# Tuning an antibody against a molybdopterin synthase subunit

The starting design is an antibody Fv modelled against the sulfur carrier subunit of a fungal (leotiomyceta) molybdopterin synthase.

Target: MNKNSMYYLNHIASALMVVMISAKVPAGHFKILYFASAASYTSKDYDVLPAPLPIAELFRTLEERYAGMESKVLGSCLVTVNLVYVDMPENADESEFVIKDGDEVAIIPPVSSG

Starting design: VH: QVQLQESGAELVRPGASVKLSCKASGYTFKGDLINWVKQRPGQGLEWIGNIYISDGYTNYNQKFKDKATLTVDKSSNTAYIQLSSPTSEDSAVYYCTRELLFLGYWGQGTTLTVSA VL: DIQLTQSPALMSASPGEKVTMTCSASSSVRFIYWYQQKPRSSPKPWIYLTSILVSGVPARFSGSGSGTSYSLTISSMEAEDAATYYCQQIRGRRWTFGGGTKLELK

Backbone model:
């Protein structure tokens, strides 16, 4: 990663701070934000998904909604939950973390620098 | 924008009650996560565990599950670590960290000395 | 749990020398974090996400690696770089630190 990647992450941080403060999430659901190539792949800026959802199931859940997303986008992305980075566990045994009602998740692909 | 205030240095006798605090101030948010780290004199860093301020959910390093109890007072946004039956092995600097995005903010640490 | 082994435990370098220290993980991790610590001071975040320098860290520092093998490099040693360096992994929001590499000025 280089200086352009750092500026991208800082921009994302600022956007997340604004969205997380003002966001509303329907009862029984969490909000997931898509940035960069994730937004392009889904053709959306966000989704509202049923909660609770174990963190280890997030990528598969997205794959079921958007065929091919796991291999083409999610393998290289960063994930945050409520403004804190999650180094994604490989399986449920590595983490009992559950995305809860009202949580906000962000999918942050790397900067496309070619 | 995120800030921490740690409790001051403590000198206690073996077995005395010990509870250290870490107040999260400034900007607060739902995902506020406090990690606790122990460092004995001249030794490395050991992760004790973490706690979410919003709901008190905890994760522990198995090594410390019978030594440390992490709690939170939501009304004051303060996290606590309580050490059961302190011994000289518990003499260390205790750090709390407050996580935001990809980095944690580290306090200066609280020195605990358990006298013989 | 993922174990991190840092090598060497202790090293010396003269001003201007290239310094490289390593962090090996017992199983594959995605990212390694590095901290600098001087005596009587708290650990300072130094490098995050393996290769990104924390703001204010001199450009002579770099981080690299993948899988189980990671390194911190100083291109040209300065006296102020004498410190202990710790690596860290955070998979699943559960932390592990390496044992540290103490870097002394020769």
């Amino acid at each position: 990663m280089n200086k352009n990647s750092m500026y991208y992450l800082n921009h994302i941080a600022s956007a997340l701070m604004v969205v997380m403060i003002s966001a509303k999430v329907p009862a029984g659901h969490f909000k997931i934000l898509y940035f960069a190539s994730a937004a392009s792949y889904t053709s959306k800026d966000y989704d509202v998904l049923p909660a609770p959802l174990p963190i280890a199931e997030l990528f598969r859940t997205l794959e079921e909604r958007y065929a091919g997303m796991e291999s083409k986008v999610l393998g290289s992305c960063l994930v945050t939950v409520n403004l804190v980075y999650v180094d994604m566990p490989e399986n449920a045994d590595e983490s009992e973390f559950v995305i809860k009602d009202g949580d906000e998740v962000a999918i942050i692909p790397p900067v496309s620098s070619g | 924008q995120v800030q921490l205030q740690e409790s001051g240095a403590e000198l206690v006798r073996p077995g005395a009650s010990v509870k250290l605090s870490c107040k999260a101030s400034g900007y607060t948010f739902k995902g506020d996560l406090i990690n606790w780290v122990k460092q004995r004199p001249g030794q490395g860093l050991e992760w004790i565990g973490n706690i979410y301020i919003s709901d008190g959910y905890t994760n522990y390093n198995q090594k410390f599950k019978d030594k440390a109890t992490l709690t939170v007072d939501k009304s004051s946004n303060t996290a606590y670590i309580q050490l059961s039956s302190p011994t000289s092995e518990d003499s260390a600097v205790y750090y709390c960290t407050r996580e935001l995005l990809f980095l944690g903010y580290w306090g200066q640490g609280t020195t605990l000395t358990v006298s013989a | 749990d993922i174990q991190l082994t840092q090598s060497p435990a202790l090293m010396s370098a003269s001003p201007g020398e290239k310094v490289t220290m390593t962090c090996s993980a017992s199983s594959s991790v995605r990212f390694i974090y590095w901290y600098q610590q001087k005596p009587r001071s708290s650990p300072k975040p130094w490098i995050y996400l393996t290769s990104i320098l924390v703001s204010g860290v001199p450009a002579r520092f770099s981080g690299s690696g993948s899988g189980t093998s990671y390194s911190l490099t100083i291109s040209s040693m300065e006296a102020e770089d004498a410190a202990t360096y710790y690596c860290q992994q955070i998979r699943g929001r559960r932390w592990t630190f390496g044992g540290g590499t103490k870097l002394e000025l020769k």

The antibody gathers around the target's N82–E90 loop. Heavy-chain L101 forms backbone hydrogen bonds with target L83 and Y85, while heavy-chain F102 and light-chain F31, L49 and I90 surround Y85. Nearby, heavy-chain K30 and D55 form salt bridges with target D103 and K100.

Every structure and binding outcome here is computed, not measured. Numbering is sequential along each chain, and each variant is compared with the parent, the best design so far.

## 1. Light-chain Y33A

Q: This CDR-L1 tyrosine only grazes target Y85. Might alanine be expected to bind more poorly?

A: Yes, much poorer binding is expected. Alanine makes no lasting contact, and heavy-chain L101 loses its hydrogen bond to target Y85. The tyrosine may brace neighbouring loops.

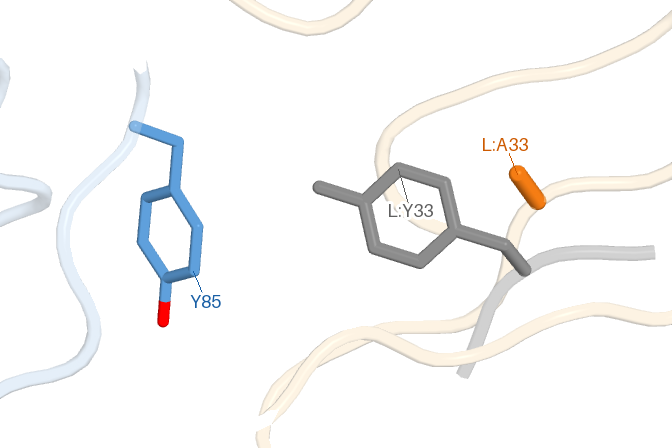
Light-chain Y33A near target Y85, with the old side chain gray, the new one orange and target residues blue. In every panel, a dashed line is a polar contact in that particular model; the text goes by what most predictions agree on, which may be fewer bonds.

## 2. Light-chain S51D

Q: This CDR-L2 serine brushes target M1. Does aspartate lose or gain affinity?

A: Neither, the prediction says. Aspartate rests against M1, while heavy-chain L100 leaves target L83. This spot by the target's terminus seems to tolerate a charge.

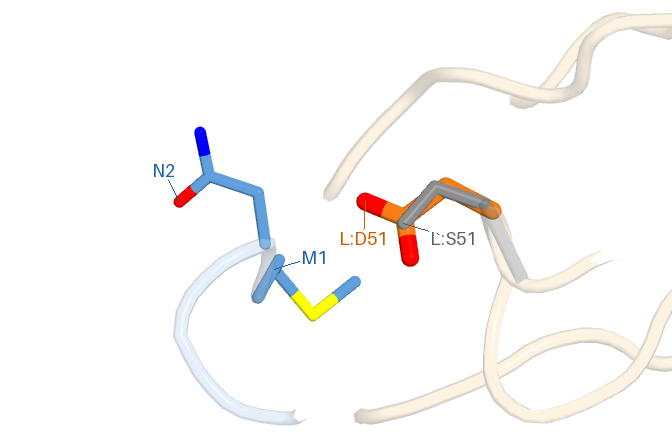
Light-chain S51D beside target M1 and N2.

## 3. Heavy-chain E99Q and F102L

Q: In CDR-H3, E99 contacts target V84, and F102 contacts target L9, L78, T80 and Y85. Do these swaps tighten or loosen binding?

A: They loosen it greatly in the prediction, which finds no reliable docking. Either swap could be responsible.

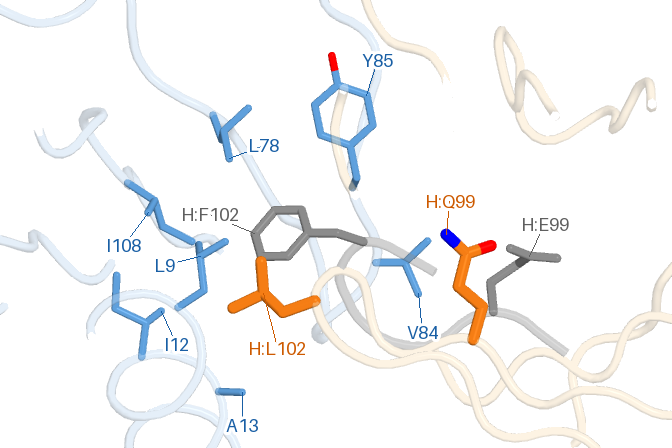
Heavy-chain E99Q and F102L with target L9, L78, V84, Y85 and neighbours.

## 4. Heavy-chain G31R and light-chain R93I

Q: G31 in CDR-H1 skims target N82 and V84. R93 in CDR-L3 hydrogen-bonds to the target backbone at V81, V84 and Y85 and lies against V84, V86 and F97. Should this variant bind more poorly?

A: Yes, far more poorly, by prediction. I93 keeps only F97. R31 forms a salt bridge with target D103 but approaches the like-charged K100. Lost hydrogen bonds and repulsion may both contribute.

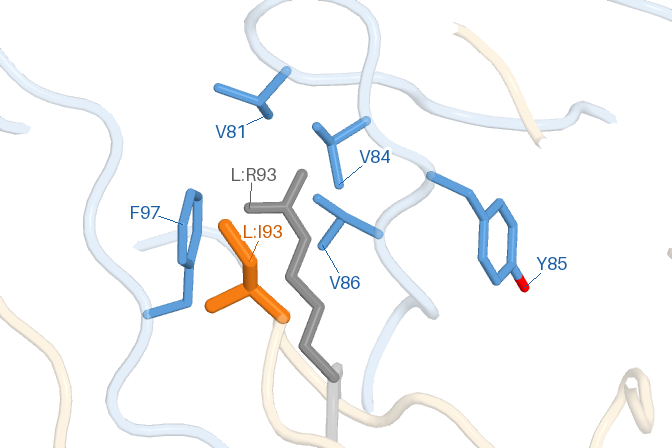
Light-chain R93I with target V81, V84, Y85, V86 and F97.

## 5. Heavy-chain F102D

Q: The phenylalanine sits among target L9, L78, T80 and Y85. Does aspartate lose or gain affinity?

A: A large loss is predicted, with no dependable placement. Burying a carboxylate in this mostly nonpolar patch is probably costly.

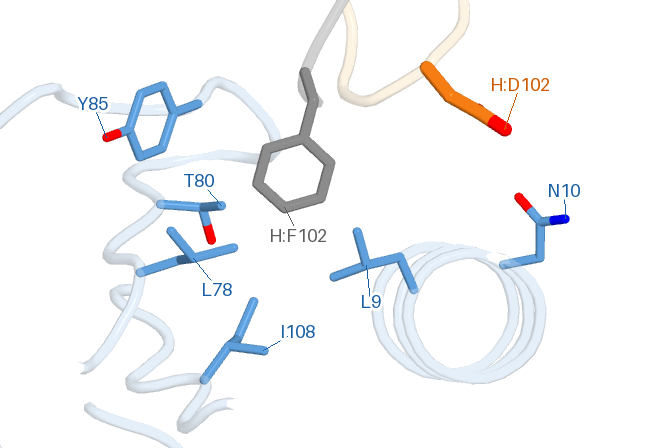
Heavy-chain F102D laid onto the parent's pose, near target L9, L78, T80 and Y85.

## 6. Heavy-chain L33K

Q: This CDR-H1 leucine lightly touches target V84. With lysine, is binding tightened or loosened?

A: Sharply loosened, by the look of the model, which cannot settle on a complex. A charge may fit badly beside the nonpolar valine.

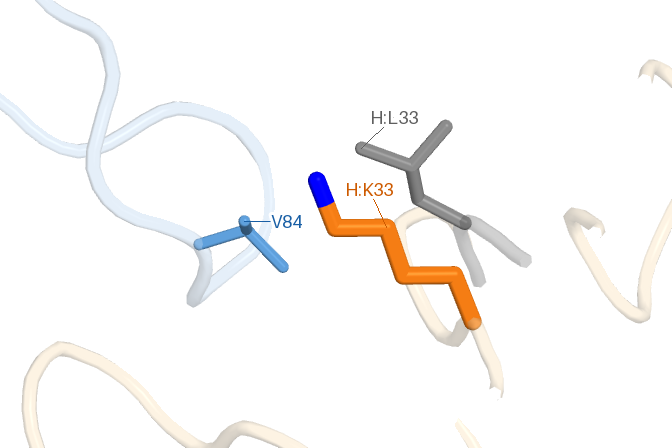
Heavy-chain L33K beside target V84.

## 7. Heavy-chain F102L

Q: Leucine alone now replaces the ring touching target L9, L78, T80 and Y85. Might binding be poorer?

A: Yes, a steep drop is expected. Leucine keeps all but T80, and light-chain L49 slips off Y85. In this parent, the smaller side chain may fill the patch less well.

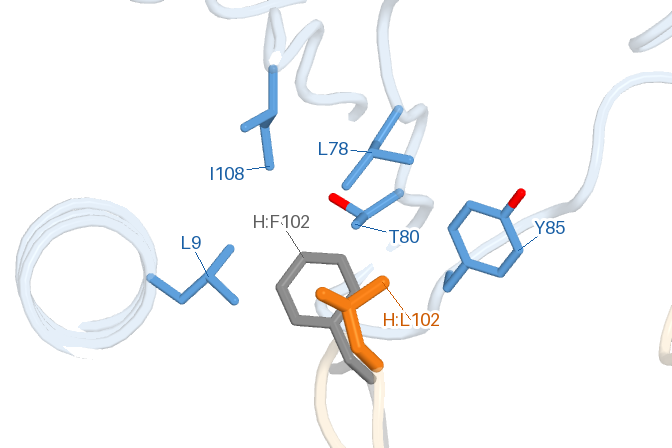
Heavy-chain F102L among target L9, L78, T80, Y85 and I108.

## 8. Heavy-chain Y52R

Q: This CDR-H2 tyrosine leans on target F97. Does arginine lose or gain affinity?

A: It loses a great deal of predicted affinity. Arginine finds no stable partner, and the salt bridge from heavy-chain D55 to target K100 disappears. A positive charge may be unwelcome near that lysine.

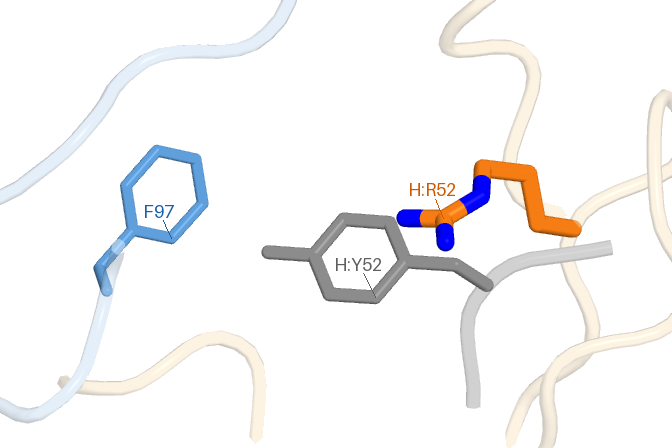
Heavy-chain Y52R near target F97.

## 9. Heavy-chain F102L and light-chain I52N

Q: F102 occupies the patch by target L9, L78 and Y85, and I52 in CDR-L2 touches target M1. Is binding tightened or loosened?

A: Loosened, in the model. L102 retains those partners, while N52 lets go of M1. The drop is milder than with F102L alone, which the contacts do not explain.

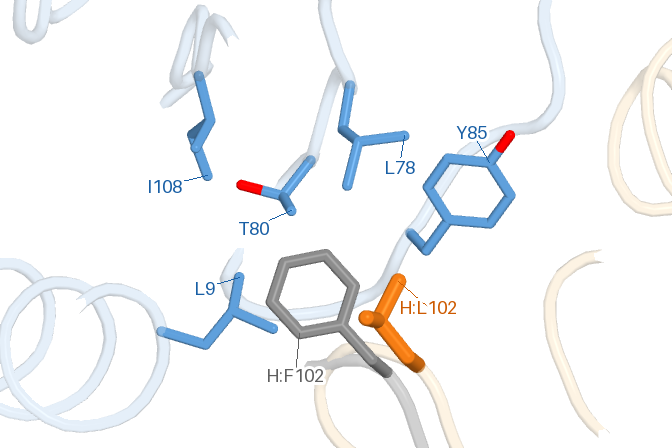
Heavy-chain F102L with target L9, L78, T80, Y85 and I108.

## 10. Heavy-chain L100I and light-chain F31P

Q: L100 in CDR-H3 meets target L83, and F31 in CDR-L1 meets target L78 and Y85. Might this pair bind more poorly?

A: Yes, much weaker binding is expected, and no trustworthy arrangement emerges. Proline removes an aromatic ring and may distort the loop, though isoleucine could share the blame.

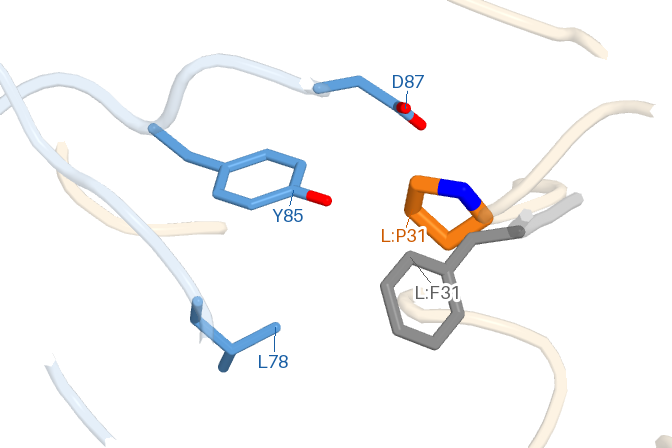
Light-chain F31P laid onto the parent's pose, near target L78, Y85 and D87.

## 11. Heavy-chain Y52I

Q: Isoleucine replaces the tyrosine against target F97. Does affinity fall or rise?

A: Predicted affinity rises, and this variant becomes the parent. Isoleucine only grazes target F97 and K100, so the contacts do not explain the gain. A compact, uncharged side chain may simply fit more easily.

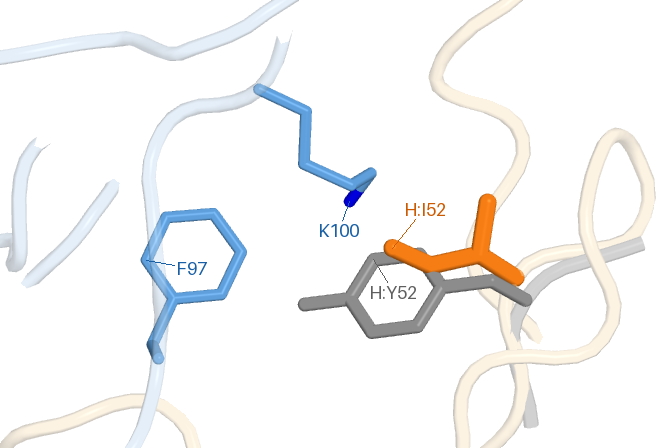
Heavy-chain Y52I beside target F97 and K100.

## 12. Heavy-chain L100M and light-chain R93Y

Q: L100 now touches target M17 and L83. R93 hydrogen-bonds to the target's V81 and V84 backbone and contacts V84 and F97. Is binding tightened or loosened?

A: Tightened, according to the prediction, so both swaps join the parent. M100 keeps only M17. Y93 retains the V84 hydrogen bond and spreads across target V84, Y85, V86 and F97. A ring with a polar tip plausibly suits that surface, but neither swap is tested alone.

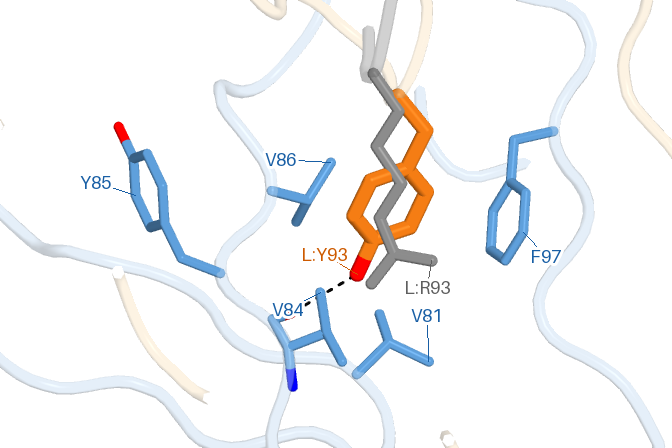
Light-chain R93Y with target V81, V84, Y85, V86 and F97.

## 13. Heavy-chain M100L and light-chain G92R

Q: M100 touches target M17, and the backbone of G92 in CDR-L3 hydrogen-bonds to target D87 and S95. Should this variant bind more poorly?

A: Yes, a large decline is expected. L100 trades M17 for target L83. R92 reaches target D87, E94 and S95, but the backbone-to-backbone bond with D87 is gone. Arginine may crowd the loop, though the reversion could also matter.

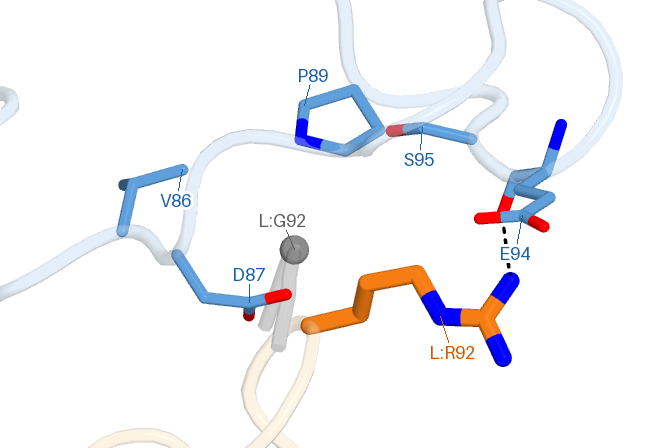
Light-chain G92R near target D87, E94 and S95.

## 14. Heavy-chain F102L

Q: In the current parent, F102 contacts target L9, L78 and Y85. Does leucine lose or gain affinity here?

A: Neither gain nor loss is predicted, and the parent stays. Leucine holds only Y85, so its contacts do not explain the tolerance. The swaps adopted since variant 7 may lessen reliance on this ring.

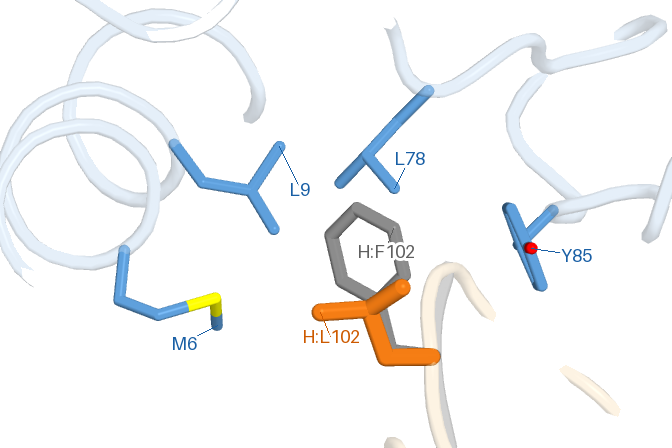
Heavy-chain F102L with target M6, L9, L78 and Y85.

## 15. Light-chain Y33V and Y93F

Q: Y33 brushes target Y85, while Y93 covers target V84–V86 and F97 and hydrogen-bonds to V84. Is binding tightened or loosened?

A: Greatly loosened, as modelled. V33 has no persistent contact, and F93 loses the hydrogen bond and Y85. Shrinking Y33 hurt in variant 1, so both swaps are suspects.

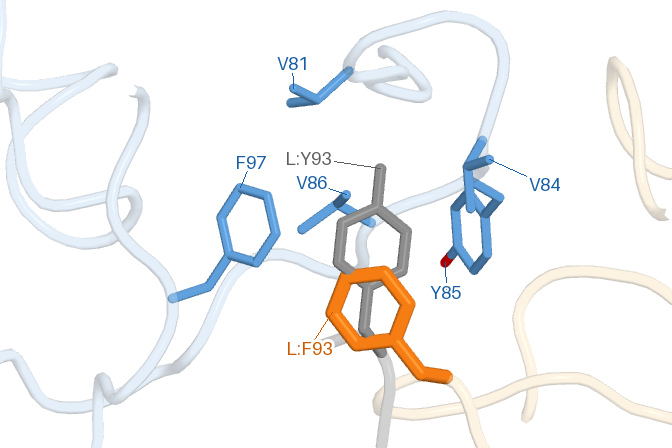
Light-chain Y93F with target V81, V84, Y85, V86 and F97.

## 16. Light-chain G92D

Q: The glycine's backbone bonds to target D87 and S95. Might aspartate bind more poorly?

A: Yes, far poorer binding is expected. Aspartate hydrogen-bonds to target S95 and E96, but the D87 bond breaks and the antibody shifts. Together with variant 13, this suggests that a side chain here disturbs the close backbone approach.

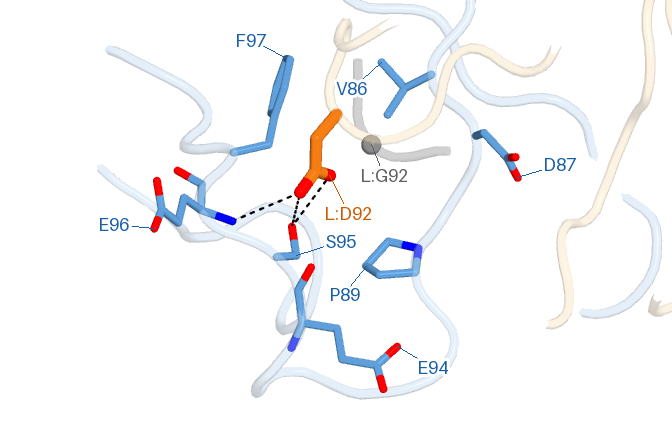
Light-chain G92D near target D87, E94, S95 and E96.

## 17. Heavy-chain Y57H and light-chain Y93F

Q: Y57 in CDR-H2 lies against target F97 and K100 and hydrogen-bonds to the V98 backbone. Y93 bonds to target V84 and covers V84–V86 and F97. Is affinity lost or gained?

A: Predicted affinity is lost. H57 keeps only F97, and F93 again gives up Y85 and the V84 bond. Either missing hydroxyl could matter.

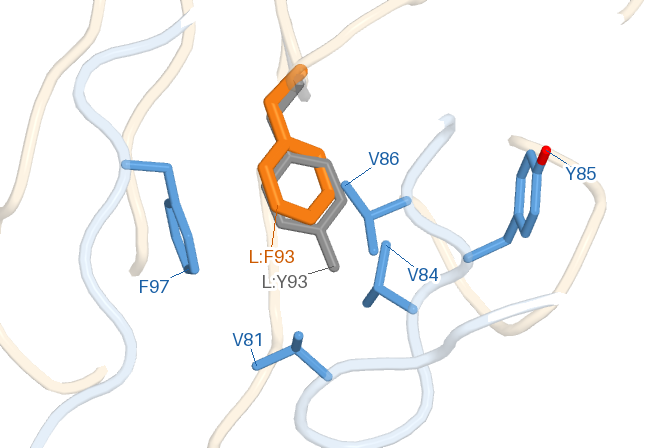
Light-chain Y93F beside target V84, Y85, V86 and F97.

## 18. Heavy-chain Y57K and light-chain Y93L

Q: These tyrosines both touch target F97 and bond to target V98 and V84, respectively. With lysine and leucine, is binding tightened or loosened?

A: Much loosened, the model suggests. K57 makes no sustained contact, and L93 retains only F97. Losing both rings probably compounds the missing hydrogen bonds.

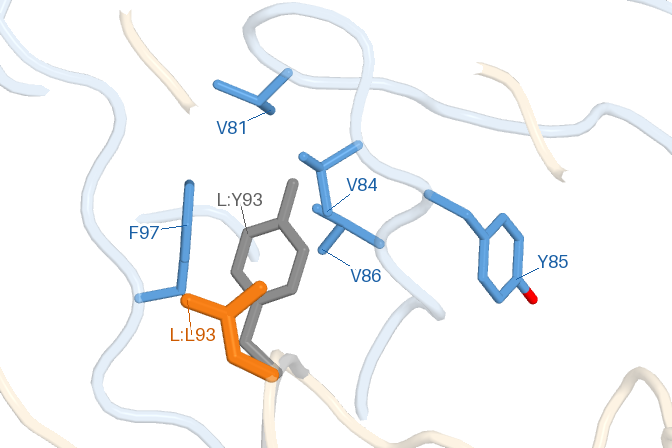
Light-chain Y93L with target V81, V84, Y85, V86 and F97.

## What this target wants

The best design is variant 12, carrying heavy-chain Y52I and L100M and light-chain R93Y. It is predicted to bind better than the start, with a confidently modelled interface.

Final design: VH: QVQLQESGAELVRPGASVKLSCKASGYTFKGDLINWVKQRPGQGLEWIGNIIISDGYTNYNQKFKDKATLTVDKSSNTAYIQLSSPTSEDSAVYYCTREMLFLGYWGQGTTLTVSA VL: DIQLTQSPALMSASPGEKVTMTCSASSSVRFIYWYQQKPRSSPKPWIYLTSILVSGVPARFSGSGSGTSYSLTISSMEAEDAATYYCQQIRGYRWTFGGGTKLELK

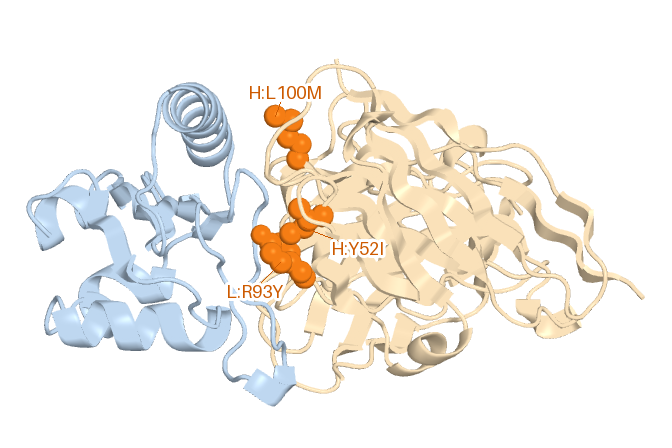
The final complex, with the target pale blue, the antibody pale orange and the changed side chains as orange spheres.

The predictions favor a largely nonpolar grip on the target's L83–D87 stretch, secured by backbone hydrogen bonds from heavy-chain L101 and light-chain G92. Light-chain 92 does best as glycine. Heavy-chain 102, facing target L9, L78 and Y85, is safest as phenylalanine, with leucine tolerated only in the improved parent.

Around target F97, they favor compact isoleucine at heavy-chain 52 and tyrosines at heavy-chain 57 and light-chain 93, whose hydroxyls can reach the target backbone. Methionine at heavy-chain 100 meets target M17. The support for these tyrosines and the methionine comes only from paired swaps.

The predictions argue against shrinking light-chain Y33, despite its faint contact, and against lysine at heavy-chain 33, arginine at heavy-chain 52 or aspartate at heavy-chain 102. Charges appear better placed around the rim, where heavy-chain D55 meets target K100 and light-chain R91 meets target D87 and E94.